# Tuning a nanobody against a bacterial HotDog domain

A lysine near the target's C-terminus stands out at this site, its positive charge met by a cluster of aspartates on the binder. The target is a bacterial acyl-CoA thioesterase-like N-terminal HotDog domain-containing protein, and the binder is a 118-residue nanobody (VHH). All structures and changes in binding described here are computed, not measured.

Target sequence: MHEFNPFSINKPKFLDILGFSDFNLDKDNKTLELKFNASVDLTHSNDTIVQGGFVTAMLDSCMAQLVLALTNGQVNPLTLDINVQFLRPCTVGEILVRAKYIKEGRTIAYTSAELFQNNKIVASATATSKLV

Starting nanobody: QVQLVESGGGLVQPGGSLRLSCAASGFTKDPDLVNWYRQVPGQGLEWVTSIDLDGDTNYADSVKGRFTVSRDNPKSTVSLQMNSLKPEDTGVYYCMALNFDNPDDPHWGQGTQVTVSS

Predicted starting complex, target first:
């Protein structure tokens, strides 16, 4: 049985819009990291601060891609809700997002993600997703 | 009064080096983040590198391995060492300082021209 790589052939185009550049899947710990390079095009003022909606999209996509990666693309997570705490201004440049399960149910997954910049936590999220 | 002044720009041949300096004055505390940006006339602003108060650094892929940012908090300066310069590094380089307790009030320098040309 070969392992699914969600970024091998048909990476979603929206990840490129967000500045996606790299990933790291840890199957033993069931975590996924995504890297993004946020350009000034994602900022809402002063060409500096990344708009919160894009921060949210990075968090959500990392949690969704975690489910896809660990299920070899067999399970498609549909986000039902996401709660985001914005702890620190997110600025242009390199961003790291790390996602994990809180709980893996039969039809619902509960995930969390943290977004880091310059080794500092910038935002955190939890989400519930319908597994289809 | 808060001011940032860039210096060290100039004309250099491809493969050469320049060291830019950003001198800060009037801040009540050291900035939480100092960024370097560059701009080619007629193009958008490009983020180059950042350094935070702890000295942690971040670099755009286009300059990683060639540029090094550092800060000297006692002297209120941030420096950008640029090595192995290429024609595409040409532009006006700006430093910007940001304090996270007032993130909508970034402070920008006036810029310094870097030209890489034979």
């Amino acid at each position: 049985m070969h392992e699914f790589n969600p970024f091998s052939i048909n990476k979603p185009k929206f990840l490129d819009i967000l500045g996606f550049s790299d990933f790291n899947l840890d199957k033993d710990n069931k975590t996924l990291e995504l890297k993004f390079n946020a350009s000034v095009d994602l900022t809402h003022s002063n060409d500096t601060i990344v708009q919160g909606g894009f921060v949210t999209a990075m968090l959500d996509s990392c949690m969704a891609q975690l489910v896809l990666a660990l299920t070899n693309g067999q399970v498609n997570p549909l986000t039902l809700d996401i709660n985001v705490q914005f702890l620190r201004p997110c600025t242009v440049g390199e961003i790291l997002v790390r996602a994990k399960y809180i709980k893996e149910g039969r039809t619902i997954a509960y995930t969390s993600a943290e977004l880091f910049q310059n080794n500092k936590i910038v935002a955190s999220a939890t989400a519930t997703s319908k597994l289809v | 009064q808060v001011q940032l002044v860039e210096s060290g720009g100039g004309l250099v041949q491809p493969g050469g080096s320049l060291r830019l300096s950003c001198a800060a004055s009037g801040f009540t505390k050291d900035p939480d983040l100092v960024n370097w940006y560059r701009q080619v006339p007629g193009q958008g602003l490009e983020w180059v590198t950042s350094i935070d108060l702890d000295g942690d650094t971040n670099y755009a892929d286009s300059v990683k391995g060639r540029f090094t940012v550092s800060r000297d908090n006692p002297k209120s300066t941030v420096s950008l060492q640029m090595n192995s310069l290429k024609p595409e590094d040409t532009g006006v380089y700006y430093c910007m300082a940001l304090n996270f307790d007032n993130p909508d009030d970034p402070h920008w320098g006036q810029g310094t021209q870097v030209t890489v040309s034979s």

Numbering runs sequentially along each chain and follows no antibody scheme. The lysine is target K120, which forms salt bridges with D52, D54 and D56 in the nanobody's CDR2. From CDR3, F100 lies against target R88 and P89, and M96 against target T48. L33 in CDR1 meets target T91, while framework residues Y37 and W47 cover target V92. Each variant is built on the running best and compared with it, beginning with this design.

## 1. L33F/N35R/P103T

L33F/N35R/P103T is expected to reduce affinity sharply. In the starting nanobody, L33 rests against target T91, while N35 in CDR1 and P103 in CDR3 only graze target V92 and I49, respectively. The variant cannot be placed reliably on the target, so its new contacts are unknown. A larger ring and a long, charged arginine may crowd the T91/V92 surface, but losing the proline could also matter.

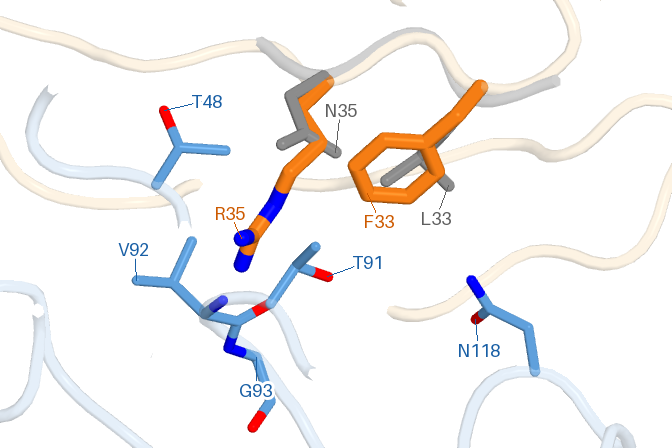
L33F/N35R laid onto the earlier pose near target T91 and V92, with old side chains in gray, new ones in orange and target residues in blue. In every panel, a dashed line is a polar contact in that particular model; the text goes by what most predictions agree on, which may be fewer bonds.

## 2. S50I/D54S/D104E

With S50I/D54S/D104E, affinity is expected to fall a long way. Binder S50 in CDR2 has no steady contact to lose, and D104 in CDR3 just brushes target N46. D54, however, forms a salt bridge with target K120 that neutral serine cannot reproduce. That is a plausible cause, though no dependable binding mode emerges and the substitutions cannot be judged separately.

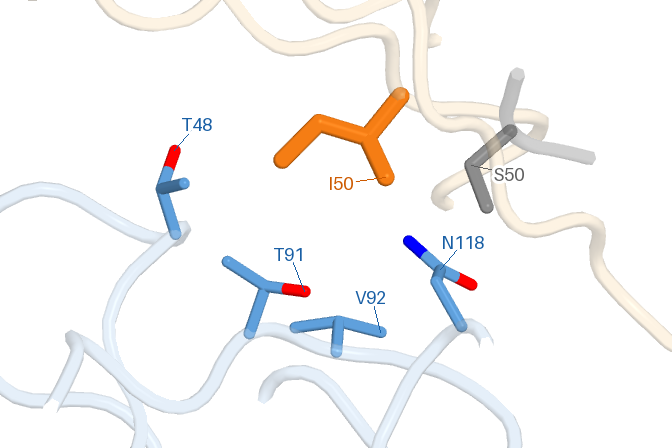
S50I with target T48, T91, V92 and N118.

## 3. D52Y/D56T/F100R

A large reduction in affinity is expected for D52Y/D56T/F100R. Binder D52 and D56 both pair with target K120, and their replacements carry no negative charge. Meanwhile, the ring lying against target R88 and P89 becomes an arginine, which could be repelled by R88. The modelled complex is too uncertain to show which change does more harm.

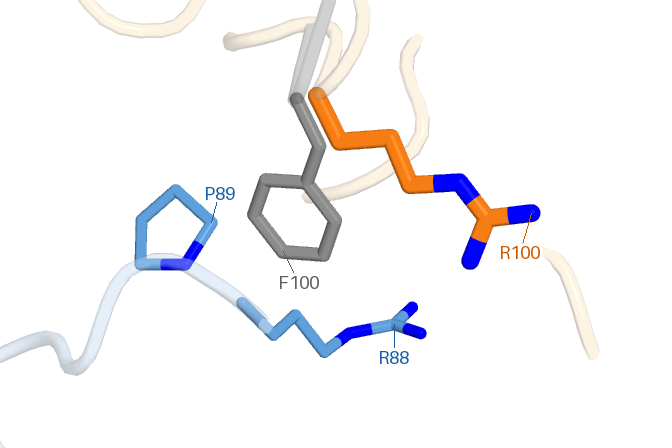
F100R laid onto the earlier pose beside target R88 and P89.

## 4. D56E/F100R/P103Q

D56E/F100R/P103Q is expected to reduce affinity greatly, and its placement on the target is unresolved. This time binder position 56 keeps its charge, although glutamate's extra length may not suit the salt bridge to target K120. P103Q frees the CDR3 backbone at a residue that skims target I49. F100R is shared with variant 3, which makes the loss of the ring a suspect without proving it.

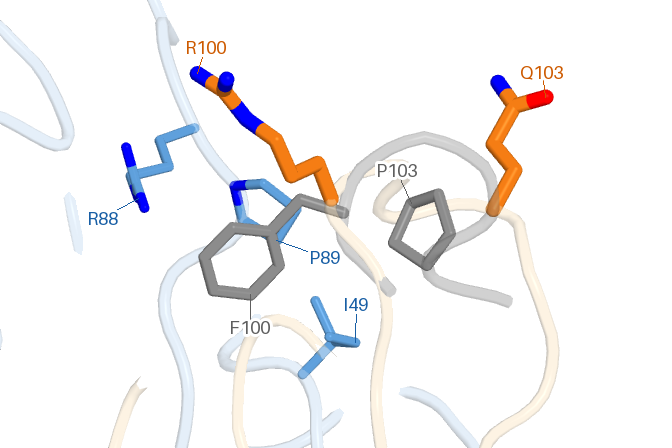
F100R/P103Q laid onto the earlier pose near target I49, R88 and P89.

## 5. L53I

L53I is expected to enhance affinity. Neither leucine nor isoleucine at this CDR2 position holds a steady contact with the target, so the contacts do not explain the gain. The residue sits between binder D52 and D54, and a β-branched side chain might help shape the loop that presents them to target K120, but that is conjecture. L53I is carried forward in the running best.

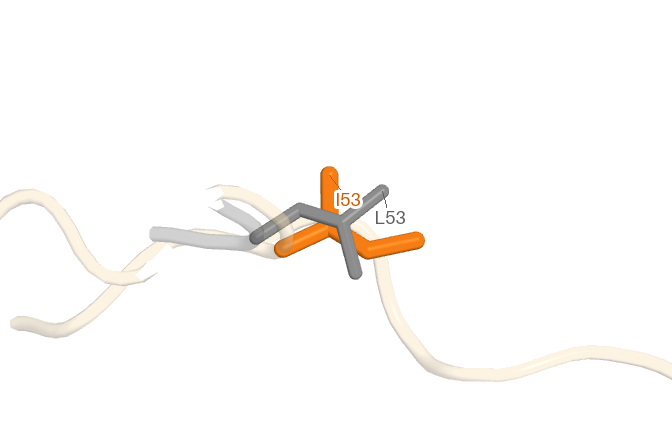
L53I, with no target residue close enough to be drawn.

## 6. S50R/L98F/F100R

Affinity is expected to drop steeply with S50R/L98F/F100R. In the running best, S50 lightly touches target V92, L98 in CDR3 skims target T48, I49 and T91, and F100 covers target R88 and P89. The variant yields no trustworthy arrangement. Light contact need not mean spare room, so the bulkier residues at 50 and 98 may clash, on top of any cost of F100R.

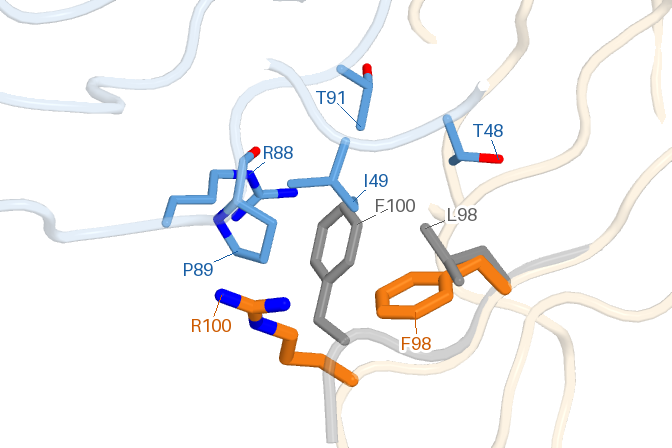
F100R/L98F laid onto the earlier pose among target T48, I49, R88, P89 and T91.

## 7. D30N/S50N/N58S

D30N/S50N/N58S is expected to enhance affinity. Where binder S50 only grazed target V92, asparagine reaches target N118 and hydrogen-bonds to it. At position 58 in CDR2, asparagine lay against target E94 and bonded to its backbone, whereas the shorter serine just brushes E94 and N118. Position 30 in CDR1 makes no steady contact in either form.

Elsewhere, binder D56 gains a backbone hydrogen bond to target N118, framework D61 gains a salt bridge to target K35, and P106 in CDR3 settles against target T48. Closer engagement of N118 is a reasonable explanation, although no single substitution can take the credit. All three join L53I in the running best.

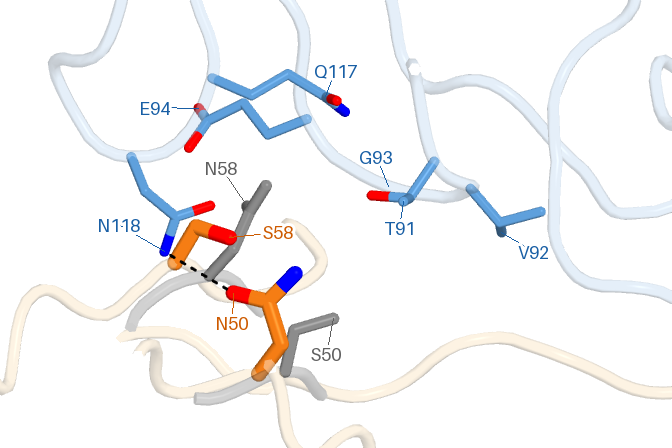
N58S/S50N with target V92, G93, E94 and N118.

## 8. F100G

On its own, F100G is expected to reduce affinity drastically. Glycine removes the ring that lies against target R88 and P89, and the nanobody no longer has a well-defined place on the target. Aromatic rings stack well with proline and can interact favorably with arginine, so this substitution probably removes an anchor. The extra flexibility of glycine may also unsettle CDR3.

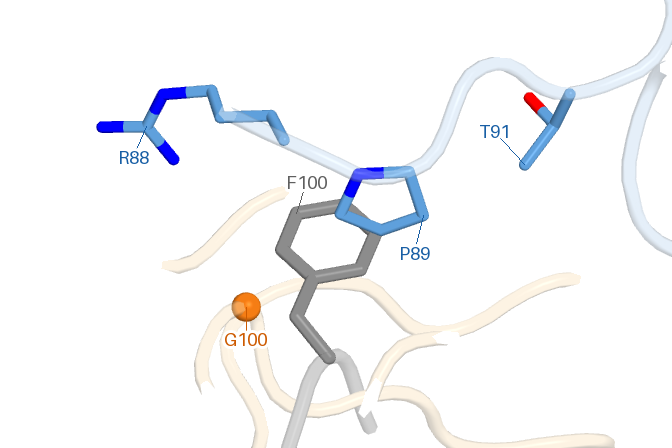
F100G beside target R88, P89 and T91.

## 9. N50S/F100Y

For N50S/F100Y, the expected effect is reduced affinity. Tyrosine keeps the contacts that phenylalanine made with target R88 and P89, but serine at binder position 50 gives up the hydrogen bond to target N118 and only grazes it. Binder P103 also loses its packing against target I49.

New contacts appear between binder S58 and target N118 (a hydrogen bond), binder L45 and target V40, and binder W47 and target E94, yet they do not appear to compensate. N50S is the likelier culprit, though it is not isolated.

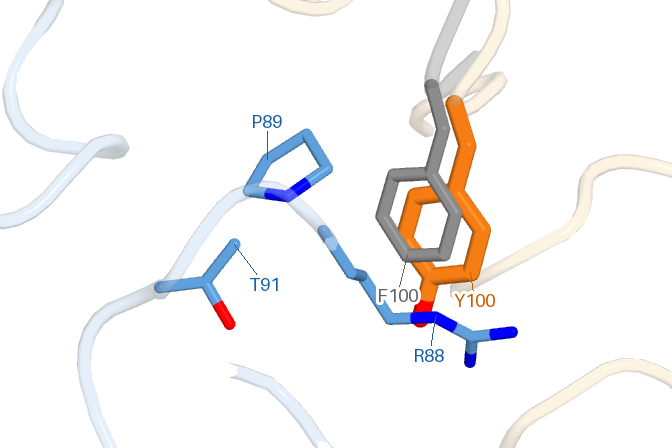
F100Y with target R88, P89 and T91.

## 10. F100Y/P106S

F100Y/P106S is expected to enhance affinity. Binder Y100 again occupies the surface of target R88 and P89, this time with N50 retained. P106 had rested against target N46 and T48, whereas serine makes only glancing contact with T48.

With no new contact to account for the gain, one possibility is that removing the proline lets CDR3 sit more comfortably. The result also shows that tyrosine at 100 is compatible with a better predicted binder. Both substitutions enter the running best.

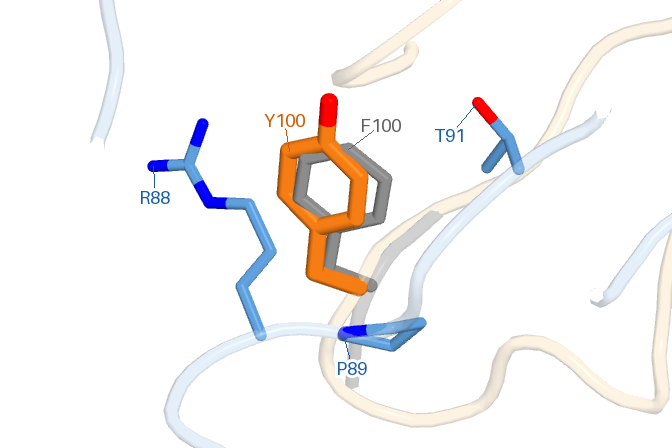
F100Y against target R88 and P89, with T91 nearby.

## 11. Y59K/P103V/D104N

Y59K/P103V/D104N is expected to reduce affinity substantially. Binder position 59 in CDR2 skims target E94 as either tyrosine or lysine, so the added charge brings no salt bridge. Valine preserves the packing of P103 against target I49 and P89. N104 even gains hydrogen bonds to target S45 and N46, where aspartate only brushed target H44 and N46.

These contacts do not explain the loss. The cost may lie in loop rigidity or overall charge, and extra hydrogen bonds are no guarantee of a better prediction.

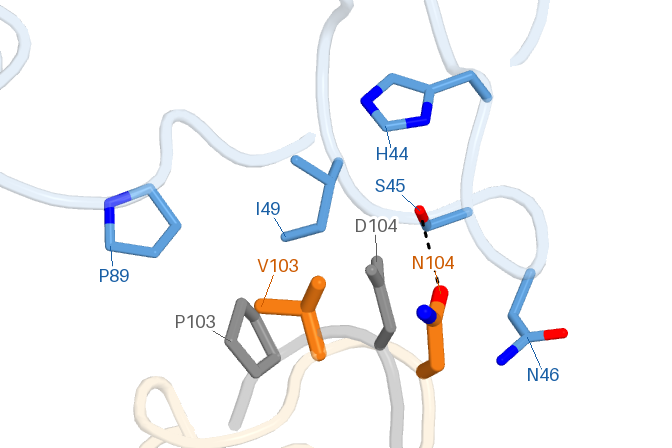
P103V/D104N near target H44, S45, N46, I49 and P89.

## 12. S58D

A steep reduction in affinity is expected from S58D alone. In the running best, binder S58 hydrogen-bonds to target N118. Aspartate lies against N118 and bonds to its backbone, but across the interface, binder Y37 loses its hydrogen bond to the backbone of target D47. A larger, charged group near target E94 may be costly to accommodate and could shift the whole nanobody.

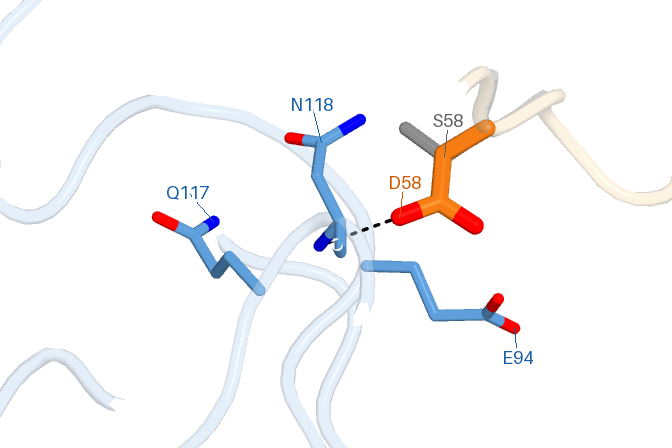
S58D with target E94, Q117 and N118.

## 13. D52E/D104F/S106P

D52E/D104F/S106P is expected to reduce affinity by a wide margin. The acid at binder position 52, a partner of target K120, grows longer. A bulky hydrophobic ring replaces D104 at the polar edge formed by target H44 and N46, and proline returns near target T48. No credible complex is obtained. Earlier designs hold their pose with P106, so the other two substitutions look more suspect.

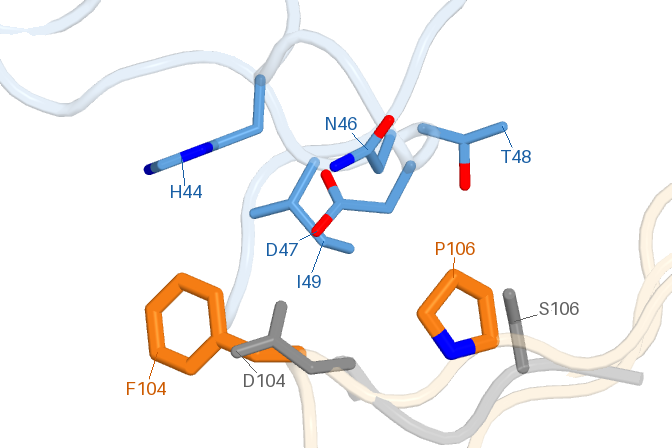
D104F/S106P beside target H44, N46, D47, T48 and I49.

## 14. D56G/D104N

With D56G/D104N, affinity is expected to fall markedly. Binder D56 forms a salt bridge with target K120, rests against target N118 and hydrogen-bonds to N118 through its backbone. Glycine removes the side chain and loosens that backbone, and the binding mode becomes uncertain. Variant 11 retains a pose with D104N, which points toward D56G for that uncertainty, though D104N may contribute to both predicted losses.

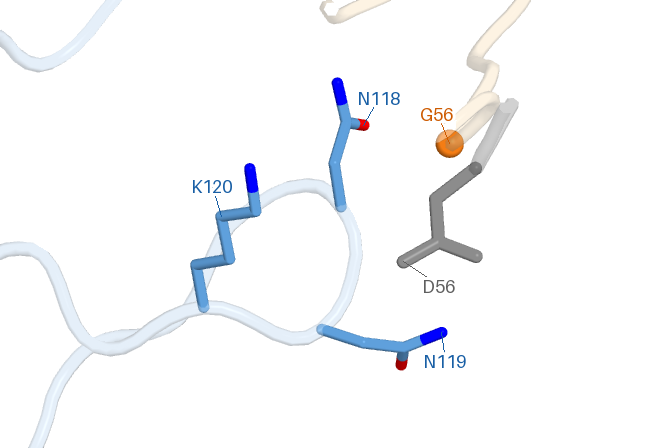
D56G near target N118, N119 and K120.

## 15. Y100D

Y100D is expected to reduce affinity severely. An aspartate might seem a good partner for target R88, but the variant finds no convincing position once the binder's ring is gone from R88 and P89. Taken with the glycine and arginine variants, this suggests that the patch needs a broad aromatic surface, which neither charge supplies.

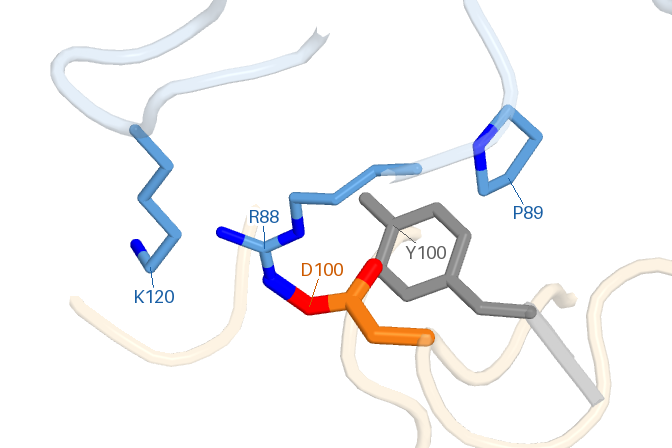
Y100D with target R88, P89 and K120.

## 16. N50S/Y100F/S106P

Reduced affinity is expected for N50S/Y100F/S106P. Phenylalanine still covers target R88 and P89, proline regains contact with target N46, and framework W108 picks up target D47. However, S50 merely brushes target V92 and N118, and both binder position 50 and the D56 backbone lose their hydrogen bonds to N118. This echoes variant 9 and supports a role for N50, although the reversal of variant 10 is mixed into the result.

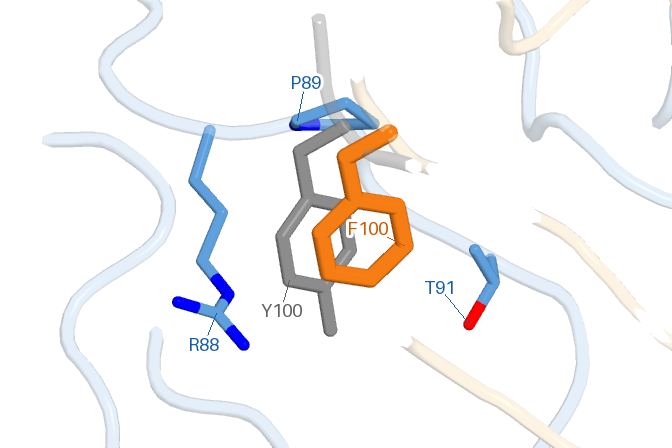
Y100F beside target R88, P89 and T91.

## 17. L33H/D56Y/P103D

L33H/D56Y/P103D is expected to reduce affinity heavily. Polar histidine replaces the leucine against target T91, and tyrosine replaces the acid serving target N118 and K120. Aspartate puts a charge where proline met the hydrophobic target residues I49 and P89. The resulting model is too unreliable to read contacts from, and any of these changes could be responsible.

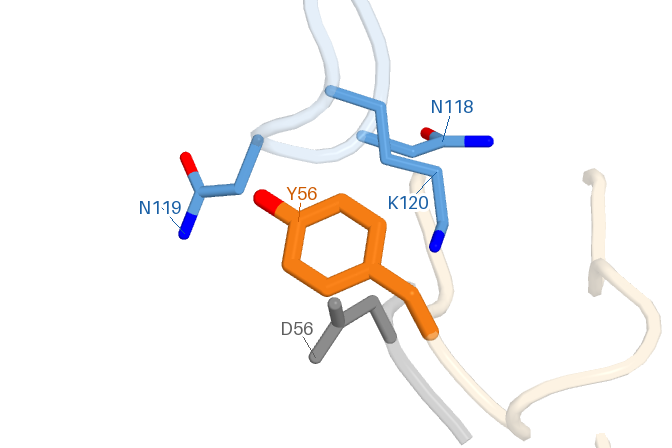
D56Y with target N118, N119 and K120.

## 18. S58K

S58K is expected to reduce affinity considerably. Lysine replaces the binder serine that hydrogen-bonds to target N118, and although target E94 offers an opposite charge nearby, no well-supported pose forms. Since S58D also fares poorly, the sign of the charge cannot be the whole story. This spot seems to prefer a compact, neutral, polar side chain.

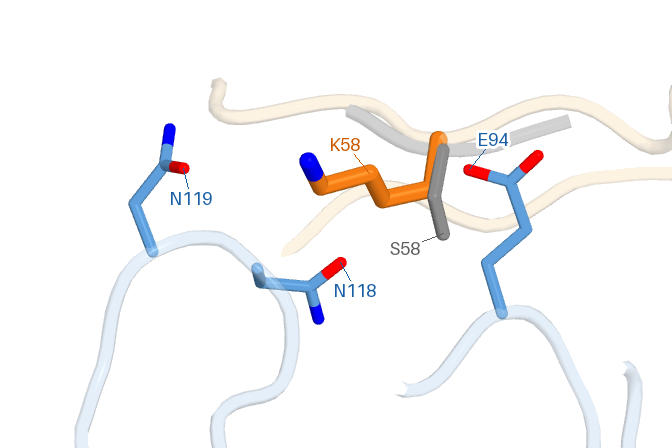
S58K near target E94, N118 and N119.

## What the target wants from a binder

The overall best is variant 10, which carries D30N/S50N/L53I/N58S/F100Y/P106S. It is expected to enhance affinity greatly over the starting nanobody, though its predicted interface is only moderately confident.

Final nanobody: QVQLVESGGGLVQPGGSLRLSCAASGFTKNPDLVNWYRQVPGQGLEWVTNIDIDGDTSYADSVKGRFTVSRDNPKSTVSLQMNSLKPEDTGVYYCMALNYDNPDDSHWGQGTQVTVSS

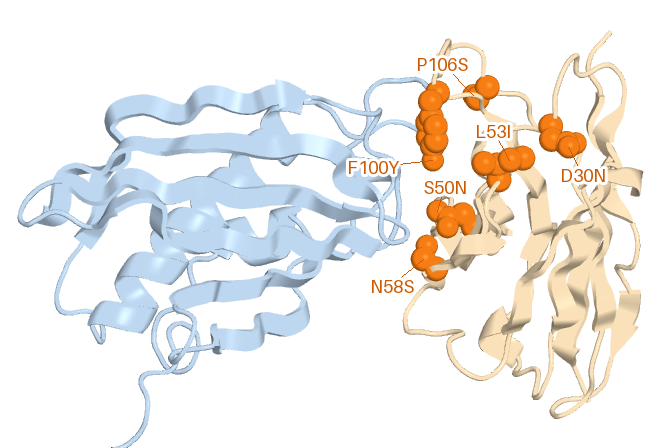
The final complex, with the target in pale blue, the binder in pale orange and side chains that differ from the start as orange spheres.

The predictions favor an aromatic ring, tyrosine or phenylalanine, at binder position 100 against target R88 and P89. Around target N118, they favor neutral hydrogen-bonding residues, with asparagine at 50 and serine at 58. They also favor keeping D52, D54 and D56 around target K120, although those acids are only ever changed alongside other residues. Isoleucine at 53 helps for reasons the contacts do not reveal.

The rest of the modelled interface is largely nonpolar packing, with binder L33 on target T91, W47 on V92 and G93, M96 and W108 on T48, L45 on D47, and P103 on I49 and P89. Binder Y37 meets target V40 and bonds to the backbone of target D47. Binder D61 and K64 form salt bridges with target K35 and E94, respectively, though each also sits near a like charge. None of these positions is tested alone.

The clearest things to avoid, by these predictions, are removing the ring at 100 and placing either charge at 58. Combinations that disturb the CDR2 aspartates, replace P103 or D104, or put a bulky residue at 33 or 50 also fare poorly.